Mutations in an antibody Fv designed against a Micromonospora flavin reductase

The target is a flavin reductase from Micromonospora, or possibly one domain of it. The site consists of an N-terminal loop, the start of the following helix, and nearby loop and helical residues from later in the chain. All structures and binding outcomes described here come from computation rather than experiment.

Target sequence: MSVPHTPLRPLWLCRSCAAPWPCAPARLRLLQEYADDRVTLLVHLGGMLHDAAGELHRLHPDDGPTPTQLFTRFLGWAMRSTHPDRVPYPKI

Starting Fv: VH: QVQLQQWGAGLLKPSETLSLTCAVYGGSLSDSNLSWIRQPPGKGLEWIGEIHDGEIINYNPSLKSRVTMSVDTSKNQFSLKVSSVTAADTAVYFCARSSEEDAGKEVWGKGTTVTVSS VL: QSVLTQPPSASGTPGQRVSISCSGSSSNTGLVFVWWYQQLPGTAPKLLIFQNDQRPSGVPDRFSGSKSGTSASLAISGLRSEDEADYYCAAIYTYWGGRVFGTGTKVTVL

Predicted structure:
Amino acid sequence: MSVPHTPLRPLWLCRSCAAPWPCAPARLRLLQEYADDRVTLLVHLGGMLHDAAGELHRLHPDDGPTPTQLFTRFLGWAMRSTHPDRVPYPKI
Amino acid sequence: QVQLQQWGAGLLKPSETLSLTCAVYGGSLSDSNLSWIRQPPGKGLEWIGEIHDGEIINYNPSLKSRVTMSVDTSKNQFSLKVSSVTAADTAVYFCARSSEEDAGKEVWGKGTTVTVSS
Amino acid sequence: QSVLTQPPSASGTPGQRVSISCSGSSSNTGLVFVWWYQQLPGTAPKLLIFQNDQRPSGVPDRFSGSKSGTSASLAISGLRSEDEADYYCAAIYTYWGGRVFGTGTKVTVL
């Protein structure tokens, strides 16, 4: 029985592939689950980013991920348009 | 079967920039963990950094200030640059790829010997 | 930085069982997702064990891995002359998802 691609907290590594969550299989599943509802997906991922930021800071208070790194990991891939009629966001 | 082919300049002077490239055959960059690892002569392995899903890049903190990794999706390649090299950067450099779908599918390049002269 | 400590060498005669330990020094997370690699002389490392105790396709079942807390072990049963190599553990240890490698163990077949 395969292990699902869900986060192993507090490290936020994928239980199945050990990559930083969300890994590619998790991202694909999230895009399918929230098909054509990008706002709800971003709200969901924002909540997970908030939890990960706190937990990763607790593990690595001096050298944990920056806000830019967390944004790229949790939100950046979901904000970039692969649809022909979407406009890319400028990076912060 | 995924295969890796790597190349780059093998002889450098101090202060130059090391530049290595790894091509991925038979696999995607976007569903993988792509790595660079080095091994100084007669010594152990040191992880330099990883690219996750073709876009998330994490570096070994001890090397982060001098290292840049990048992806060229049009060529299915990923690259390593190490700036301001010294003799301490003399090593065999390996690229590696693992599948996020199957963590047991991991392949390594054959290595590129890099020598930094004095 | 944290170090994964391995004995510098191990030896056995053909048919024997050899075990290699891998110990972490940090107490904050323990070992998470342990790998083992075989490096034959003059070659790139080859994955033997992933996710603590799983073997990739094509790796003989005489190679086995285990993990307990901050320690991990690779066992080679039925030792063969072709097993003479350097062996490295690695583990996920930091938030950046990279591997920290062990110090390496040279296995000699007597």

Heavy- and light-chain residues carry the prefixes H: and L:, and unprefixed residues belong to the target. Numbering is sequential along each chain and follows no antibody scheme. Each variant is built on and compared with the reference, the best design so far.

In the starting model, H:Glu100 of CDR-H3 lies against Cys17, Ala19 and Pro25 and hydrogen-bonds to the Ala24 backbone. CDR-H2 meets Pro20, Ala24 and several arginines, while the light chain covers Leu8, Leu11, Leu13 and Ala18 and reaches His60.

The first variant combines H:N33L and L:I92L, and the prediction is reduced binding. In CDR-H1, H:Asn33 grazes Cys17 and Ala19, whereas leucine finds no stable partner. L:Leu92 in CDR-L3 still meets Leu13, but the pose shifts, separating H:Asp53 from Ala24 and H:Glu100 from Pro25. These losses may outweigh a new contact between H:Ala103 and Cys17. The starting design remains the reference.

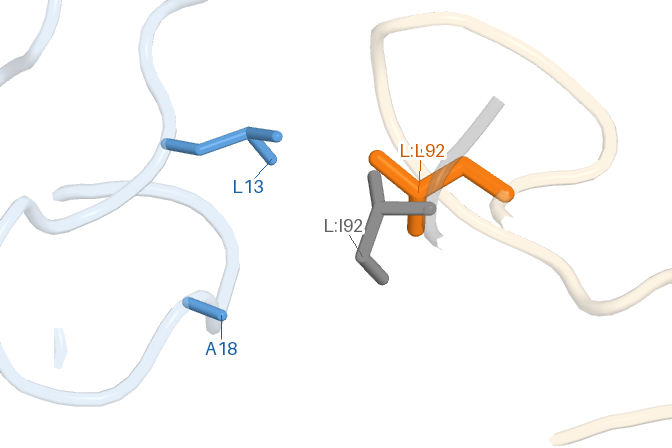
L:I92L beside Leu13 and Ala18, with the old side chain gray, the new one orange and target residues blue. Only one of the repeated predictions is pictured each time, with dashes for its possible hydrogen bonds; some don't hold up in repeat predictions, and the text doesn't count them.

Engagement of the target by the H:G54L, L:W96T variant is predicted to intensify. Neither original residue holds a stable contact. H:Leu54 in CDR-H2 now rests against the Tyr89 ring, and the backbone of L:Thr96 in CDR-L3 hydrogen-bonds to His60. Packing also grows at Ser16, Cys17 and Pro20, although H:Asp53 loses its hydrogen bond. Either mutation could be responsible, and both are carried forward.

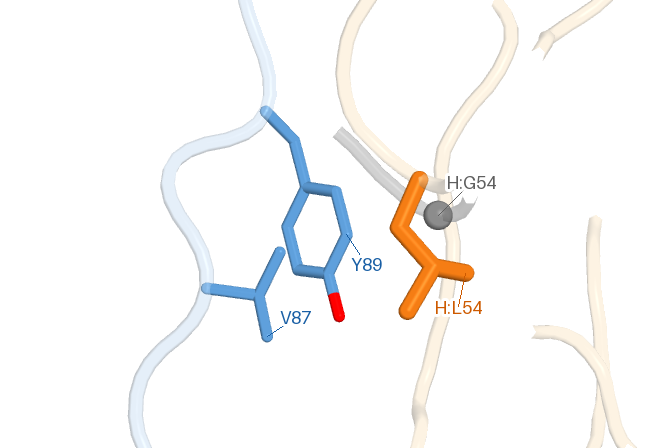
H:G54L with Val87 and Tyr89.

Consider H:L54K with H:I56N, both in CDR-H2. Relative to the reference, predicted affinity is lowered. Lysine trades the Tyr89 packing for a backbone hydrogen bond with Lys91, and asparagine only brushes Pro20 and Arg73, against which isoleucine packs. The Arg27 salt bridge passes from H:Glu55 to H:Asp53. Lost nonpolar contact plausibly costs more than the new interactions return, and the pair is discarded.

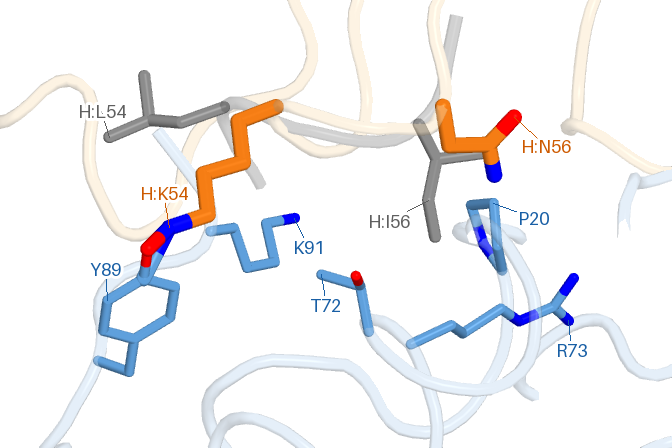
H:L54K and H:I56N with Pro20, Arg73, Tyr89 and Lys91, the old binder overlaid on the new pose.

In the computational screen, H:D53N with H:D102N is predicted to strengthen binding. H:Asn53 in CDR-H2 is as marginal to the interface as the aspartate, and neither H:Asp102 nor H:Asn102 in CDR-H3 has a lasting contact. The contacts do not explain the gain, although removing carboxylates might ease desolvation or alter loop conformation. Both mutations enter the reference.

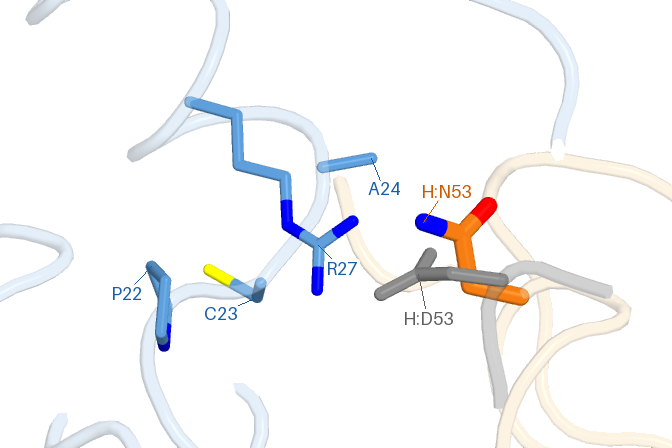
H:D53N with Pro22, Cys23, Ala24 and Arg27.

The H:D31V, H:E101T variant is expected to bind about as well as the reference. Valine takes over the aspartate's contact between CDR-H1 and Ala24, while threonine in CDR-H3, like glutamate, only skims Pro25. Neither negative charge appears essential. The reference is unchanged.

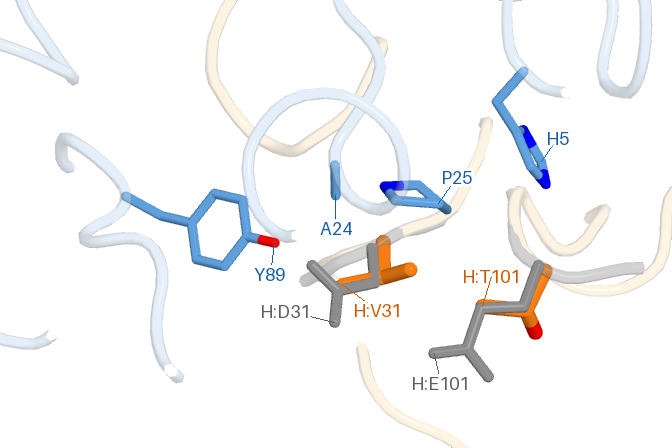
H:D31V and H:E101T with His5, Ala24, Pro25 and Tyr89.

For H:E100L with L:T96L, the prediction is greatly reduced binding. H:Glu100 fits among Cys17, Ala19, Cys23 and Pro25 and bonds to the Ala24 backbone. The leucine side chain cannot accept a hydrogen bond and sits loosely, and other heavy-chain contacts with Cys17, Ala24 and Arg73 disappear. L:Thr96 and L:Leu96 are both peripheral, so losing glutamate is the likelier cause. Neither mutation is kept.

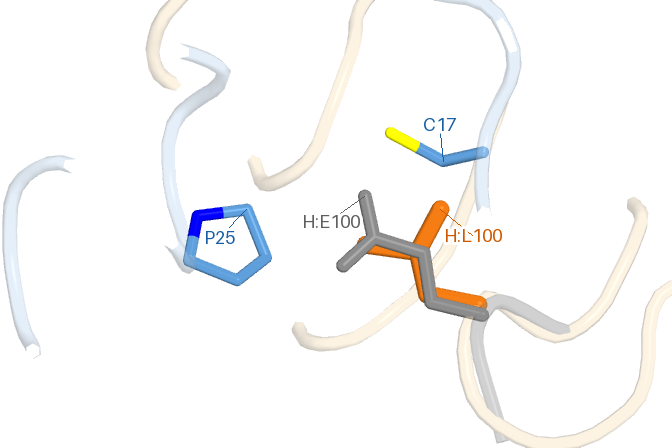
H:E100L with Cys17 and Pro25, the old binder overlaid on the new pose.

Modelled engagement by the L:V32L, L:Q51R variant persists essentially unchanged. Leucine in CDR-L1 reaches Leu8 as well as Leu11. Arginine in CDR-L2 keeps the Ser16 packing, adds Val3 and bonds to the backbone of Ser16 instead of Arg15. These gains may be offset as H:Leu54 leaves Tyr89 and H:Ile57 leaves target Ile92. The reference stands.

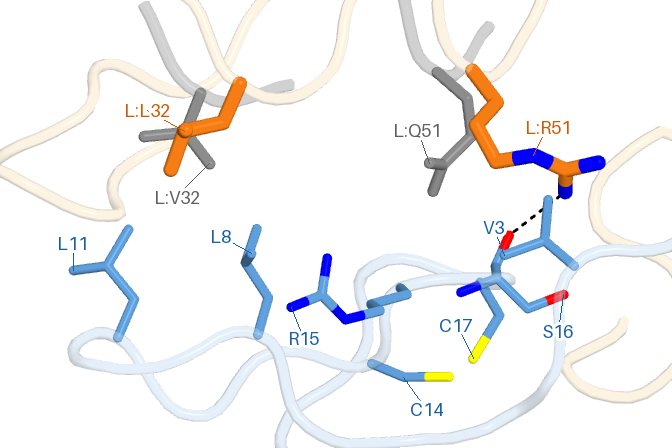
L:Q51R and L:V32L with Val3, Leu8, Leu11, Arg15 and Ser16.

Consider H:E100I with L:V32L. Predicted affinity falls far below that of the reference. The complex cannot be modelled reliably, so no new contacts can be assigned. Because L:V32L is tolerated in the preceding variant, suspicion falls on replacing the hydrogen-bonding glutamate with a branched hydrocarbon. The pair is dropped.

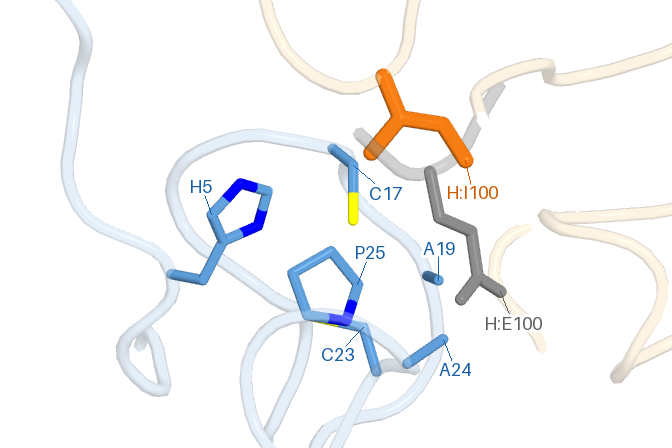
H:E100I with Cys17, Ala19, Cys23, Ala24 and Pro25.

The H:I56M, H:E100P variant is expected to bind far worse. Methionine preserves the isoleucine's packing with Pro20 and Arg73. Proline retains Cys17 and Pro25 but gives up Ala19, Cys23 and the Ala24 hydrogen bond, suggesting that partial packing cannot replace the glutamate. Neither mutation is retained.

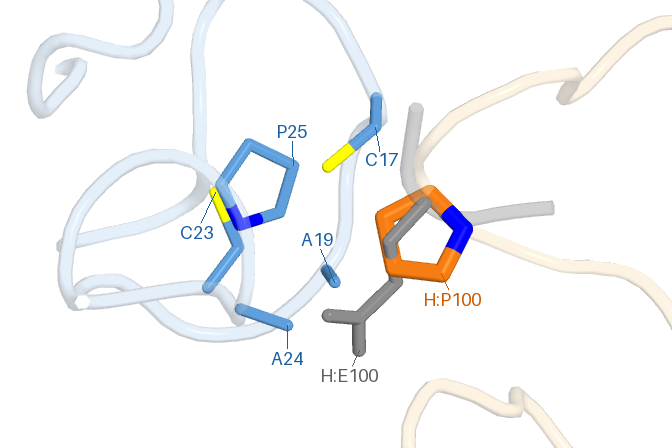
H:E100P with Cys17, Ala19, Cys23, Ala24 and Pro25.

In the screen, H:S99G is predicted to weaken binding. Neither serine nor glycine engages the target steadily, so the contacts offer no explanation. Glycine may make CDR-H3 more flexible immediately before H:Glu100. Serine stays.

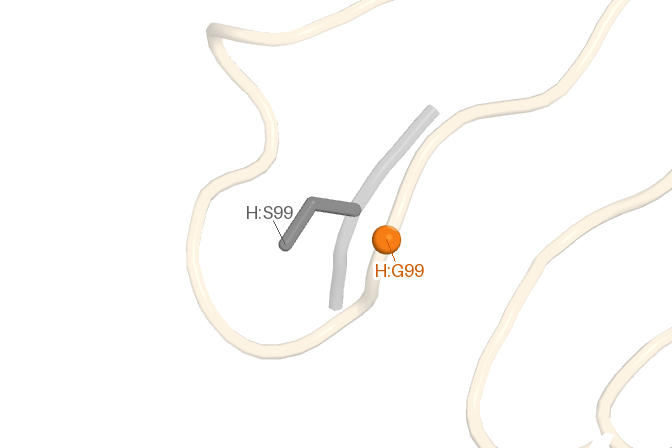
H:S99G, with no target residue near enough to draw.

For H:I56W with H:E100W, the prediction is sharply reduced binding. H:Trp56 keeps Arg73 but loses Pro20, and H:Trp100 retains only Pro25 from the glutamate's partners. H:Asp31 and H:Ala103 also disengage from Ala24 and Cys17, respectively. The bulky rings probably fit this surface poorly, though their effects cannot be separated. Both are rejected.

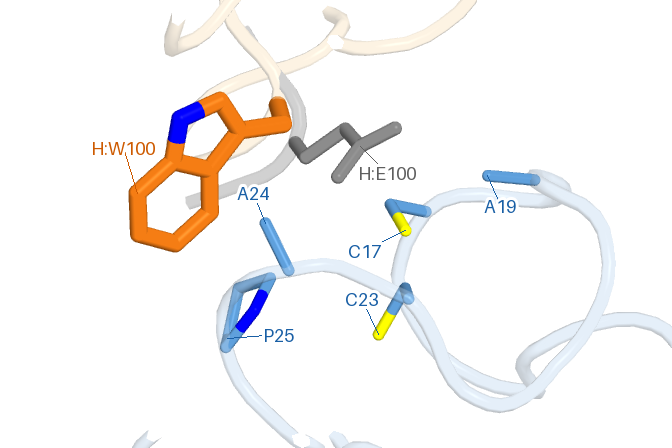
H:E100W with Cys17, Ala19, Cys23, Ala24 and Pro25.

Engagement by the L:G97M variant is predicted to increase. Glycine at this CDR-L3 position only grazes Leu13 and Ala18, whereas the long, flexible methionine lies against His60. This packing probably accounts for the gain, which comes despite H:Leu54 leaving Tyr89 and H:Glu55 leaving Pro90. The variant becomes the reference.

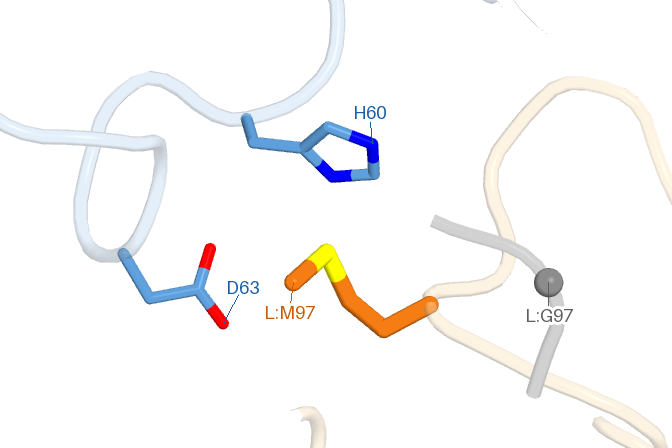
L:G97M with His60 and Asp63, the old binder overlaid on the new pose.

Consider L:I92W with L:T94S, both in CDR-L3. Computed affinity is greatly lowered. Tryptophan still meets Leu13, but serine loses the threonine's faint contacts with Leu11 and Leu59, and L:Tyr95 parts from Leu59. Added heavy-chain contacts with Ala24, Tyr89 and Pro90 do not compensate. The large ring may displace the loop, or the threonine may help hold it. The reference is kept.

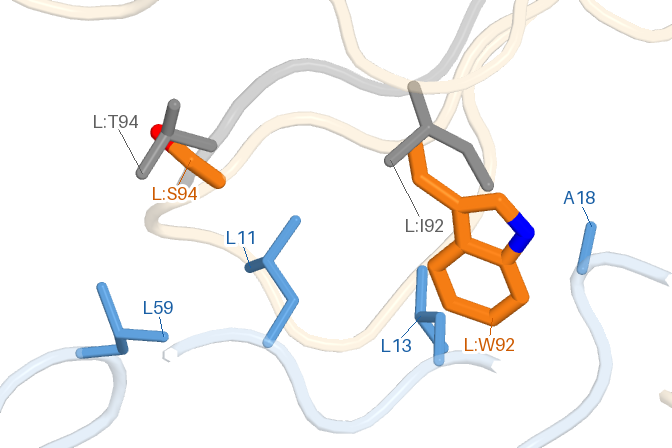
L:I92W and L:T94S with Leu11, Leu13, Ala18 and Leu59.

The H:E101V, L:F33W variant is expected to bind about equally well. Tryptophan in CDR-L1 keeps the phenylalanine's partners, Leu8, Leu13, Arg15 and Ala18, and adds Cys14. Valine loosens the Pro25 contact that H:Glu101 makes in this reference. The effects may be small or may cancel, and neither mutation is adopted.

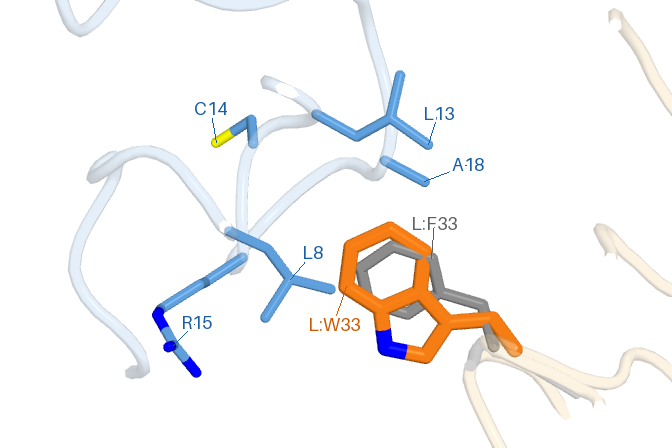
L:F33W with Leu8, Leu13, Cys14, Arg15 and Ala18.

In the screen, H:S28D with L:M97G is predicted to weaken binding. The CDR-H1 position has no stable contact as serine or aspartate, while the return to glycine removes the His60 packing. This agrees with the benefit of L:G97M alone, although a cost from aspartate is not excluded. The reference holds.

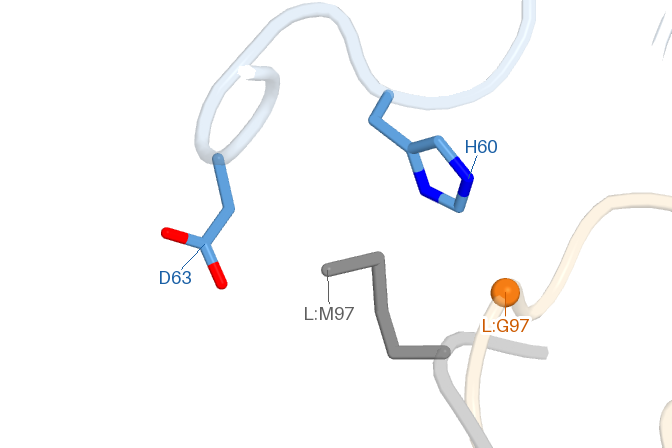
L:M97G with His60 and Asp63.

For H:G27H with H:S30M, both in CDR-H1, the prediction is essentially unchanged binding. Histidine, like glycine, finds no steady partner, and methionine turns the serine's glancing approach to Tyr89 into packing. Extra contact with Tyr89 thus seems to be worth little here. Neither is carried forward.

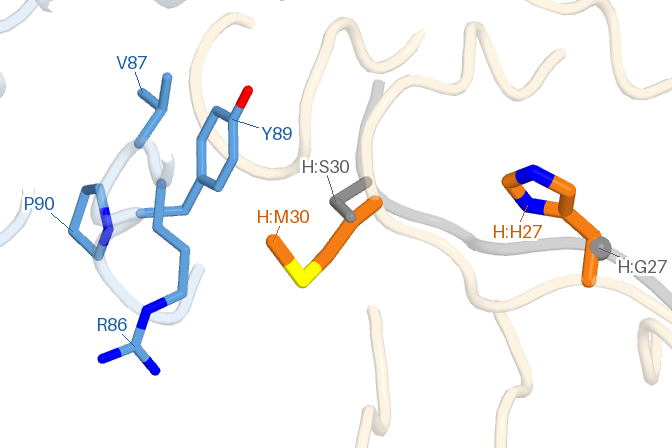
H:S30M and H:G27H with Arg86, Val87, Tyr89 and Pro90.

Engagement by the H:H52M, L:T94W variant is predicted to wane steeply. Methionine in CDR-H2 meets Pro20 as histidine does, and tryptophan lies against Pro10 and Leu11, where threonine only skims Leu11 and Leu59. The contacts do not account for the loss; either original residue may support the shape of its loop. The pair is discarded.

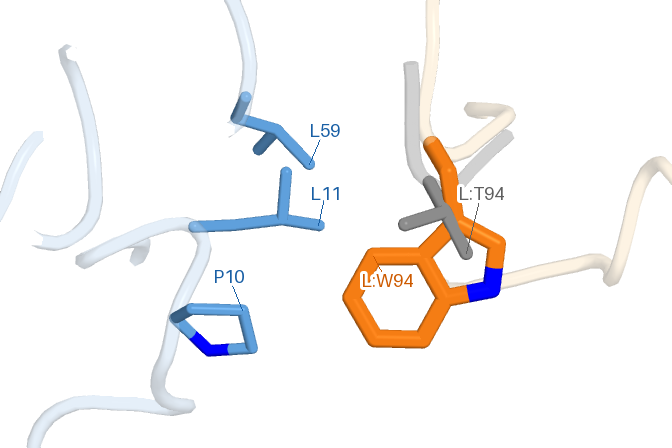
L:T94W with Pro10, Leu11 and Leu59.

Consider H:E101Y with L:Q51R. Relative to the reference, predicted affinity is raised. Tyrosine extends the glutamate's Pro25 contact to Ala24, consistent with the tendency of aromatic rings to pack against proline. Arginine adds Val3 and keeps the Ser16 packing and hydrogen bond, but loses the bond to Arg15. L:Q51R brings no net gain in its earlier pairing, which hints at a role for tyrosine, but neither is tested alone. Both are kept.

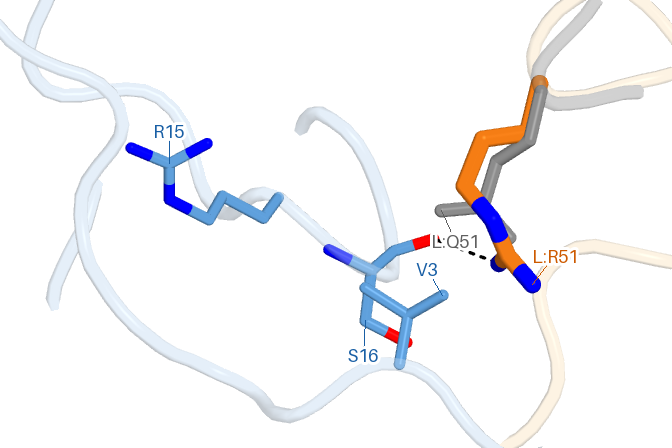
L:Q51R with Val3, Arg15 and Ser16.

This last variant is the best design overall, carrying H:D53N, H:G54L, H:E101Y, H:D102N, L:Q51R, L:W96T and L:G97M. It is predicted to bind far better than the starting Fv, and its interface is modelled with confidence.

Final Fv: VH: QVQLQQWGAGLLKPSETLSLTCAVYGGSLSDSNLSWIRQPPGKGLEWIGEIHNLEIINYNPSLKSRVTMSVDTSKNQFSLKVSSVTAADTAVYFCARSSEYNAGKEVWGKGTTVTVSS VL: QSVLTQPPSASGTPGQRVSISCSGSSSNTGLVFVWWYQQLPGTAPKLLIFRNDQRPSGVPDRFSGSKSGTSASLAISGLRSEDEADYYCAAIYTYTMGRVFGTGTKVTVL

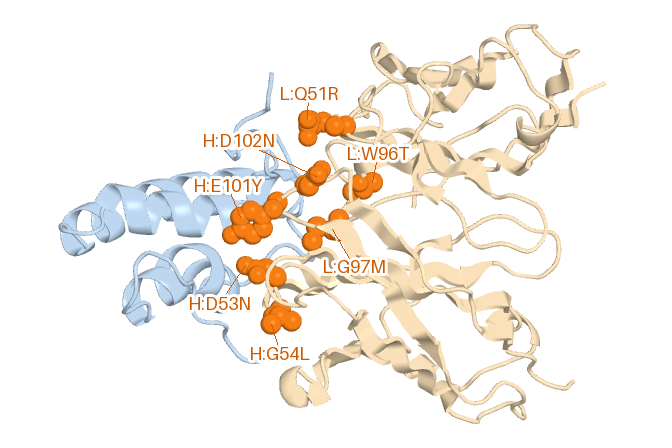
The final complex, with the target pale blue, the binder pale orange and side chains that differ from the start as orange spheres.

Against this target, the predictions favor keeping H:Glu100, which packs among Cys17, Ala19, Cys23 and Pro25 while hydrogen-bonding to the Ala24 backbone. Every variant with leucine, isoleucine, proline or tryptophan there fares far worse, although each carries a second mutation. Around it, the favored design places H:Tyr101 over Ala24 and Pro25, H:His52 and nonpolar H:Ile56 against Pro20, and acidic H:Glu55 opposite Arg27.

On the light chain, the predictions favor an aromatic ring at L:Phe33 and aliphatic side chains at L:Val32 and L:Ile92 over the target's N-terminal leucines, a hydrogen-bond donor such as L:Arg51 at Ser16, and the long side chain of L:Met97 against His60. They disfavor glycine in place of H:Ser99 or L:Met97. On the weaker evidence of paired mutations, they also disfavor a short polar residue in place of H:Ile56 and the replacements tried at H:His52, L:Ile92 and L:Thr94. Added bulk or contact alone does not reliably improve predicted binding.